# Refining a nanobody against an ATP-binding cassette domain

The target is an ATP-binding cassette domain-containing protein from Actinomycetes: MRLDRPGGGVLLSGGQLSRHSGEFIAVVGASGSGKSTLLRALAGLHPPREGSVHLDARPLSDTAADRDSLTLRRIQYIGQNPRDELNPAHRATGIVSRPLRTFTGLPRAAARQAALGALASLGLDPEAARRRPGGLSGGQRQRVALARAVAARPGILLADEVTSALDAETAAALLDVLDGLRADGLAVLMATHDPDVAARADRVLRLDAGALVPLPTPDQPEGTR

The starting nanobody, numbered sequentially along its chain: QVQLQESGGGLVQPGGSLRLSCAASGRISSDDAMSWFRQAPGKEREFVATALWSGGSAFYADSVQGRFTVSRDNAKNTVYLQMNSLKPEDTAVYYCAIINLFRLRSGGVYWGQGTQVTVSS

A model of the two together, with the target as the first chain:
């Protein structure tokens, strides 16, 4: 895969990344190293100059919208700022239930109930879950963004600095929720500059000088997952 | 994995009552949405009722509001649908489902096998 920097030059030249079911891969690197561009390319939001993104060893095909819907469901992206990503006119339950209805065809009431359950499992009580984003804390908005992404039934979650604006306790709680989803098969690729977040990953890759370089995962306590 | 088994269907006269049961084998989370759907001959499967396993408000289709009630027995891992004031248009196969966004292996929905309810004079 090859990605160009905005404004010219080469950001990534010759890279391959594969995932395992339930795997957490952290991508680290200096600010401006291109972590967000890499994640956006994998999500189909920034086309690579060369190469392609494969899902289950298959390239994207020219098939009808049904395959496009499947591609959208399989890979989900969460950006760094959930305020910019959440429709301010919609309640949190609506934000979560909409992708669920789109991808599963569930009736409105069933999808709404599933959204309430998802948000409750992330620590939003039913009253908070019925608010619009303007009535939620930053940590609550991030949990809504996560629930929205999971509502699309992904196999892969691409998370771009999703803990960077959270305090340590809230960030740890979000990562604990992701650990639970990984046990059920969700693969996670997360861009982060936080060494404590990277230490929870199964693999750490550094984006450096246009290449993904594996980093060793030194002795970690077994309880820091 | 969760497996769901419905029971309690049968033939009933208009105006009668029937109680459906849905027994789950396997783990049920507090955030599972326990739902009932039905499918009449020649029609698409439609929503009937839903409630969280943890409790709280239940939601009903307009066509059954005030006549049907969802309840659960945590000790028996069972959800119930009490159907009162039954009408011929309630005739359908009734399906129990667990809906949970975080159950990725099943696509977020586990279905039962269905139980027939027939309302006929």
């Amino acid at each position: 895969m090859r990605l160009d920097r905005p404004g010219g030059g080469v950001l990534l030249s010759g890279g391959q990344l594969s995932r395992h079911s339930g795997e957490f891969i952290a991508v680290v690197g200096a600010s401006g190293s291109g972590k967000s561009t890499l994640l956006r390319a994998l999500a189909g939001l920034h086309p690579p100059r060369e190469g392609s993104v494969h899902l289950d060893a298959r390239p994207l095909s020219d098939t009808a919208a049904d395959r496009d819907s499947l591609t959208l469901r399989r890979i989900q992206y969460i950006g760094q700022n959930p305020r910019d990503e959440l429709n301010p006119a919609h309640r949190a339950t609506g934000i979560v239930s909409r992708p669920l209805r789109t991808f599963t065809g569930l009736p409105r009431a069933a999808a709404r109930q599933a959204a309430l359950g998802a948000l409750a499992s992330l620590g939003l009580d039913p009253e908070a879950a019925r608010r619009r984003p303007g009535g939620l804390s930053g940590g609550q908005r991030q949990r809504v963004a996560l629930a929205r992404a999971v509502a699309a039934r992904p196999g892969i979650l691409l998370a771009d600095e999703v803990t960077s604006a959270l305090d340590a306790e809230t960030a740890a709680a979000l990562l604990d929720v992701l650990d639970g989803l990984r046990a059920d098969g969700l693969a996670v690729l997360m861009a982060t500059h936080d060494p404590d977040v990277a230490a929870r990953a199964d693999r750490v890759l550094r984006l450096d000088a246009g290449a993904l370089v594996p980093l060793p995962t030194p002795d970690q306590p077994e309880g820091t997952r | 994995q969760v497996q769901l088994q419905e029971s309690g269907g049968g033939l009933v006269q208009p105006g009668g009552s029937l109680r459906l049961s849905c027994a789950a084998s396997g783990r049920i989370s507090s955030d599972d949405a326990m739902s009932w759907f039905r499918q009449a001959p020649g029609k698409e499967r439609e929503f009937v009722a839903t409630a969280l396993w943890s409790g709280g408000s239940a939601f009903y289709a307009d066509s059954v509001q005030g006549r049907f009630t969802v309840s659960r027995d945590n000790a028996k891992n069972t959800v119930y649908l009490q159907m009162n004031s039954l009408k011929p248009e309630d005739t359908a196969v009734y399906y129990c489902a667990i809906i949970n966004l975080f159950r990725l292996r099943s696509g977020g929905v586990y279905w039962g096998q269905g139980t027939q309810v027939t309302v006929s004079s």

All structures and binding effects here are computed rather than measured, and may be mistaken.

## 1. What happens to affinity when asparagine takes the place of Gly107?

Predicted affinity rises, and this mutant becomes the parent sequence. In the binder's CDR3, glycine only grazes the target's Arg153, while asparagine also brushes Phe103 and Thr104. Nearby, the binder's Leu101 gains contact with the target's Ala147. Such light touches don't clearly explain the gain.

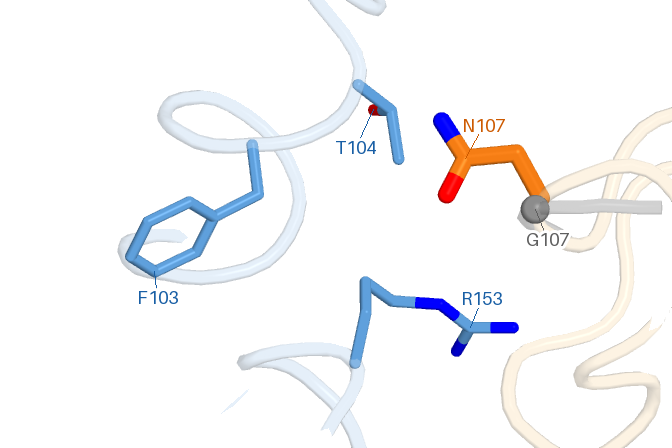
Asparagine in place of Gly107 near the target's Phe103, Thr104 and Arg153, with the old side chain gray, the new one orange and target residues blue. In every panel, a dashed line is a polar contact in that particular model; a bond that most other predictions lack is treated as absent in the text.

## 2. Which way, if any, does isoleucine in place of Leu104 move binding?

Sharply downward, in the prediction, so the parent sequence stays. This CDR3 leucine rests against the target's Leu181, Asp184 and Leu186, and its backbone hydrogen-bonds to Asp184. The mutant yields no reliable bound structure. Isoleucine is just as greasy but branches closer to the backbone, so shape may be the problem.

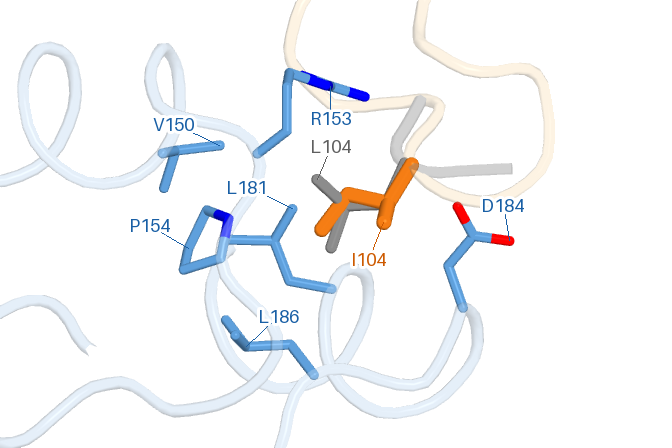
Isoleucine in place of Leu104, with the target's Leu181, Asp184 and Leu186.

## 3. Does glutamine in place of Phe102 make the nanobody bind better?

No, it is predicted to bind far worse, and the substitution is dropped. The CDR3 phenylalanine sits among the target's Ala118, Leu122, Val150, Val177 and Leu181. The mutant cannot be placed with confidence, probably because a polar amide is a poor match for this oily pocket.

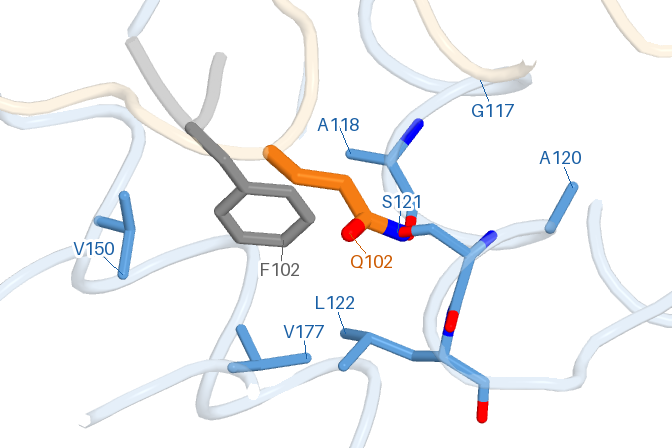
Glutamine in place of Phe102, overlaid on the parent's pose near the target's Ala118, Leu122, Val150 and Val177.

## 4. Does aspartate in place of Phe59 help or hurt?

It helps predicted binding greatly, giving a new parent sequence. In CDR2, phenylalanine simply leans on the target's Gln113. Aspartate hydrogen-bonds to that glutamine, forms a salt bridge with Arg112 and touches Ala109, suggesting that this polar patch prefers a negative charge to a ring. The binder's Leu52 also gains the target's Leu116, while its Phe47 loses Ala110.

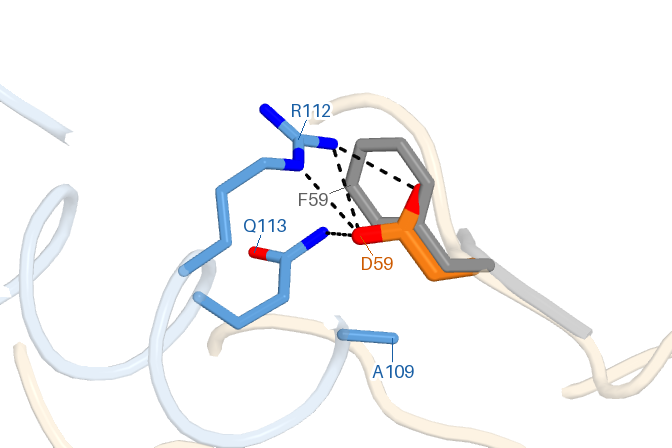
Aspartate in place of Phe59, with the target's Ala109, Arg112 and Gln113.

## 5. How does affinity respond to proline in place of Ile99?

Computed affinity falls steeply, so isoleucine stays. At the base of CDR3, proline keeps isoleucine's contact with the target's Leu106 and adds Ala114. Elsewhere, though, the binder's Asp31 and Leu52 leave the target's Gly117, and its Ser57 loses a backbone hydrogen bond to Gln113. Proline's rigid ring may change how the whole nanobody sits.

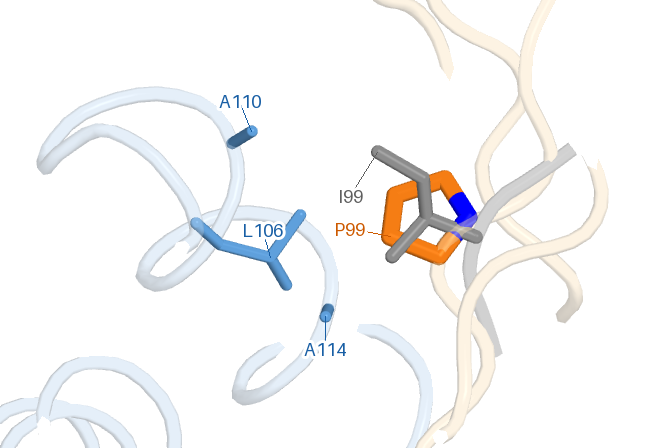
Proline in place of Ile99, with the target's Leu106, Ala110 and Ala114.

## 6. In what direction, if any, does leucine in place of Val109 shift binding?

Predicted binding stays about where it is, and valine is retained. The longer CDR3 side chain settles against the target's Leu106, which valine hardly reaches, and the binder's Leu104 picks up the target's Arg153. These extra contacts apparently add little.

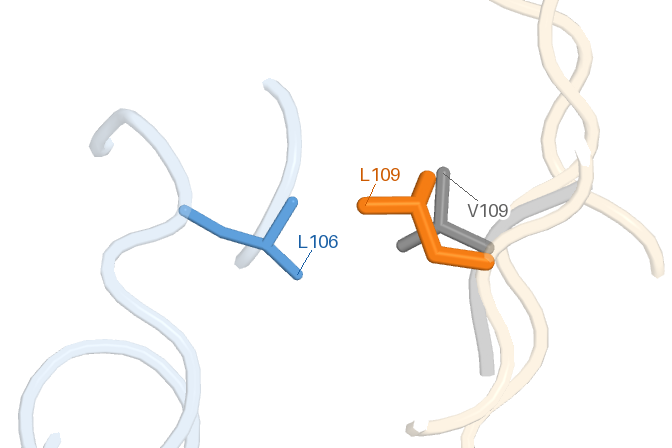
Leucine in place of Val109, beside the target's Leu106.

## 7. Is binding any better with glycine in place of Asp59?

No, it is predicted to be much weaker, and aspartate remains. Glycine only skims the target's Gln113, giving up the hydrogen bond there, the Arg112 salt bridge and the Ala109 contact. This suggests that aspartate's earlier gain comes from its own interactions, beyond just removing a bulky ring.

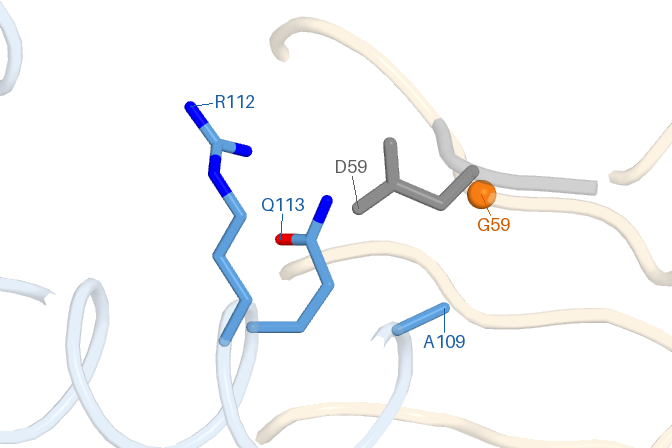
Glycine in place of Asp59, with the target's Ala109, Arg112 and Gln113.

## 8. With Asp59 present, does isoleucine in place of Leu104 help or hurt?

It hurts modelled binding badly and is not kept. Isoleucine still touches the target's Leu181 and Asp184, but lacks leucine's Leu186 contact and backbone hydrogen bond to Asp184. The binder's neighboring Arg105 also loses its salt bridge to Asp184, hinting that the loop sits less snugly.

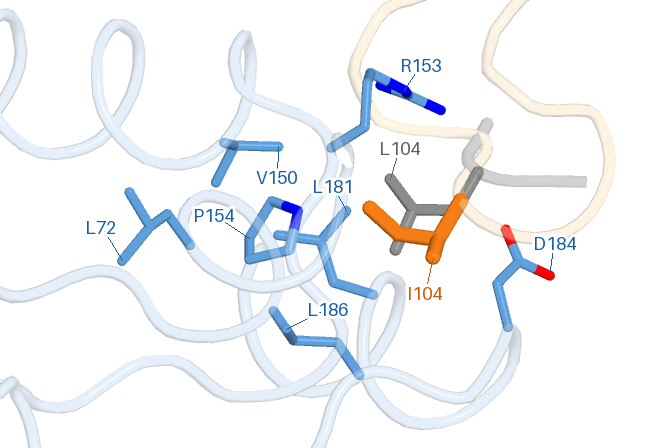
Isoleucine in place of Leu104, near the target's Leu181, Asp184 and Leu186.

## 9. What does tryptophan in place of Phe102 do to affinity?

Predicted affinity climbs substantially, and this mutant becomes the parent sequence. Tryptophan keeps phenylalanine's hydrophobic partners and extends to the target's Leu146 and Ala147. It also hydrogen-bonds to the target's Ser121 and the backbone of Ala118. The binder's Leu101 gives up the target's Leu100 and Ala147, but a fuller pocket seems to outweigh that. Unlike glutamine, tryptophan offers a hydrogen-bond donor on a large, greasy ring.

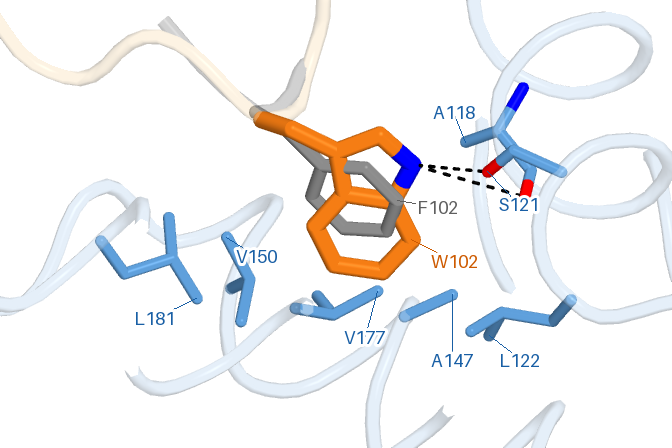
Tryptophan in place of Phe102, among the target's Ala118, Ser121, Leu122, Ala147, Val150, Val177 and Leu181.

## 10. Which way, if any, does arginine in place of Ser35 push binding?

Far downward, by the prediction, so serine stays. This small CDR1 residue lies just within reach of the target's Ala110. With arginine, no trustworthy complex emerges; there may be no room for a long, charged side chain.

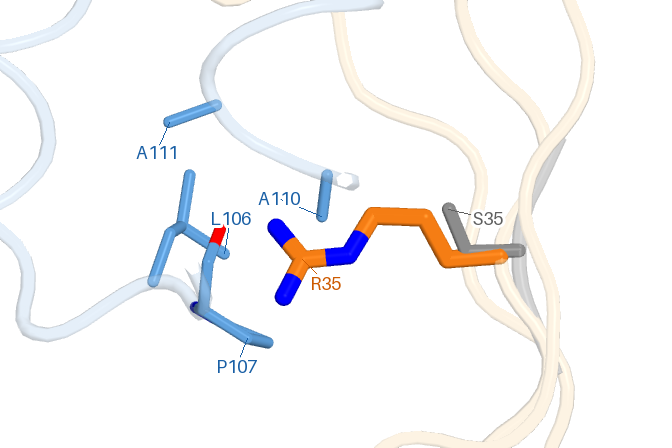
Arginine in place of Ser35, overlaid on the parent's pose near the target's Leu106, Pro107 and Ala110.

## 11. Alongside Trp102, does isoleucine in place of Leu104 improve binding?

No, predicted binding drops a long way, and leucine is retained. Isoleucine preserves the backbone hydrogen bond to the target's Asp184 and still meets Leu181, but misses Arg153 and Leu186. The binder's Asn107 also slips from the target's Thr104. Evidently that hydrogen bond is not enough.

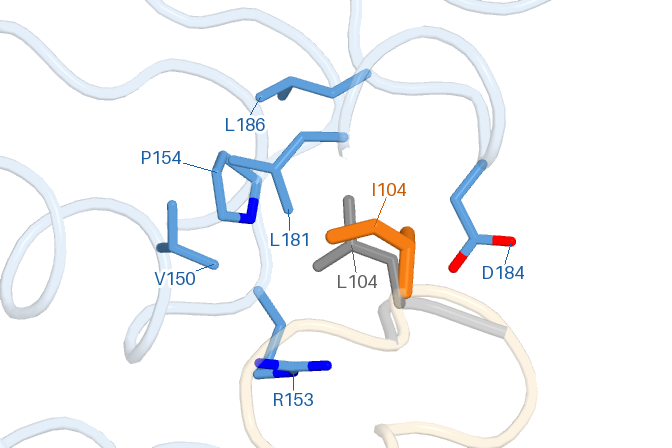
Isoleucine in place of Leu104, with the target's Arg153, Leu181, Asp184 and Leu186.

## 12. Does lysine in place of Arg105 help or hurt?

Neither: predicted binding is about the same, and arginine stays. In CDR3, arginine forms a salt bridge with the target's Asp184 and a hydrogen bond to the backbone of Ala183. Lysine only rests against Asp184, so those bonds seem dispensable, at least while a positive charge remains.

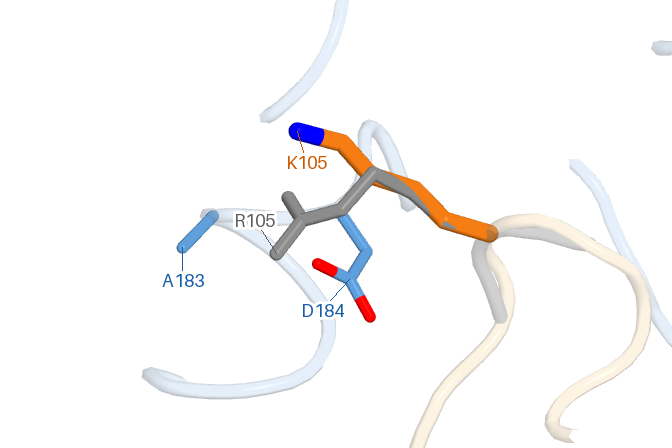
Lysine in place of Arg105, with the target's Ala183 and Asp184.

## 13. What happens to affinity with threonine in place of Leu104?

Computed affinity falls heavily, leaving the parent sequence unchanged. Threonine touches the target's Leu181 and hydrogen-bonds to Asp184, but loses Arg153 and Leu186. Small gains elsewhere don't compensate. Shorter and more polar, it likely cannot cover leucine's hydrophobic patch.

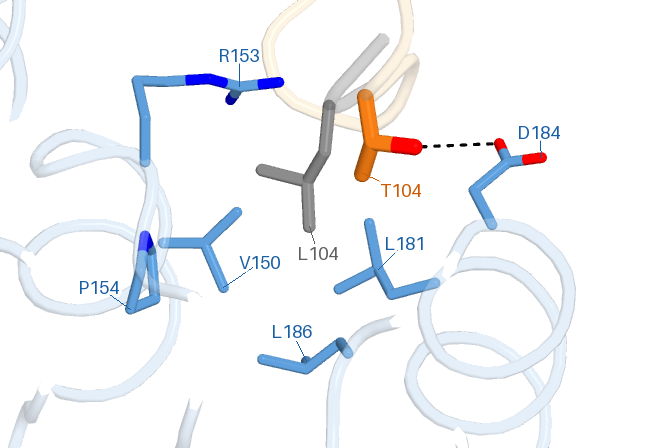
Threonine in place of Leu104, with the target's Arg153, Leu181, Asp184 and Leu186.

## 14. In what direction, if any, does proline in place of Leu104 take binding?

Steeply downward in the prediction, so leucine stays. Proline touches the target's Asp184 and makes a backbone hydrogen bond to Arg153. Lacking a backbone NH, it cannot donate one to Asp184, and it loses both Leu181 and Leu186. No replacement modelled here reaches Leu186, which suggests that leucine's reach matters.

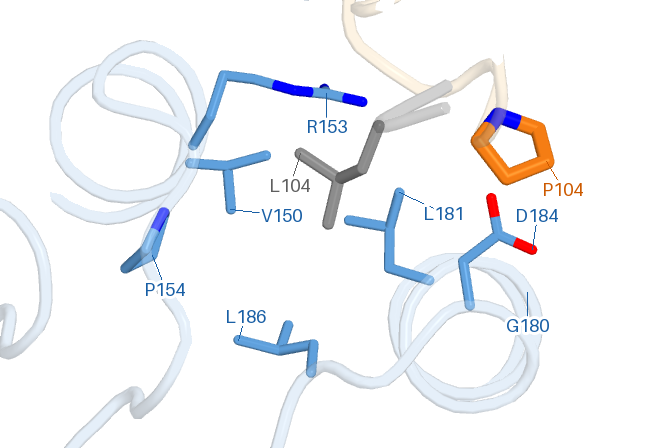
Proline in place of Leu104, with the target's Arg153, Leu181, Asp184 and Leu186.

## What this target wants from a binder

The best design carries Asp59, Trp102 and Asn107. It is predicted to bind far better than the starting nanobody, with a confidently modelled interface.

Its sequence is: QVQLQESGGGLVQPGGSLRLSCAASGRISSDDAMSWFRQAPGKEREFVATALWSGGSADYADSVQGRFTVSRDNAKNTVYLQMNSLKPEDTAVYYCAIINLWRLRSNGVYWGQGTQVTVSS

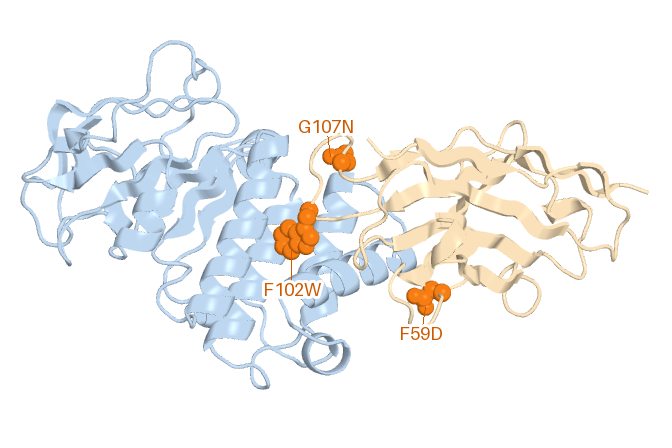
The final complex, with the target pale blue, the binder pale orange and side chains that differ from the start as orange spheres.

The predictions favor a large aromatic at binder position 102, ideally tryptophan, to fill the hydrophobic pocket between the target's helices and hydrogen-bond to Ala118 and Ser121. They favor leucine at 104, spanning the target's Leu181 and Leu186, and aspartate at 59, facing its Arg112 and Gln113. Asparagine at 107 is preferred to glycine, for less clear reasons.

Position 105 tolerates arginine or lysine, and 109 valine or leucine. The substitutions to avoid, by these predictions, are glutamine at 102, isoleucine, threonine or proline at 104, glycine or phenylalanine at 59, proline at 99 and arginine at 35.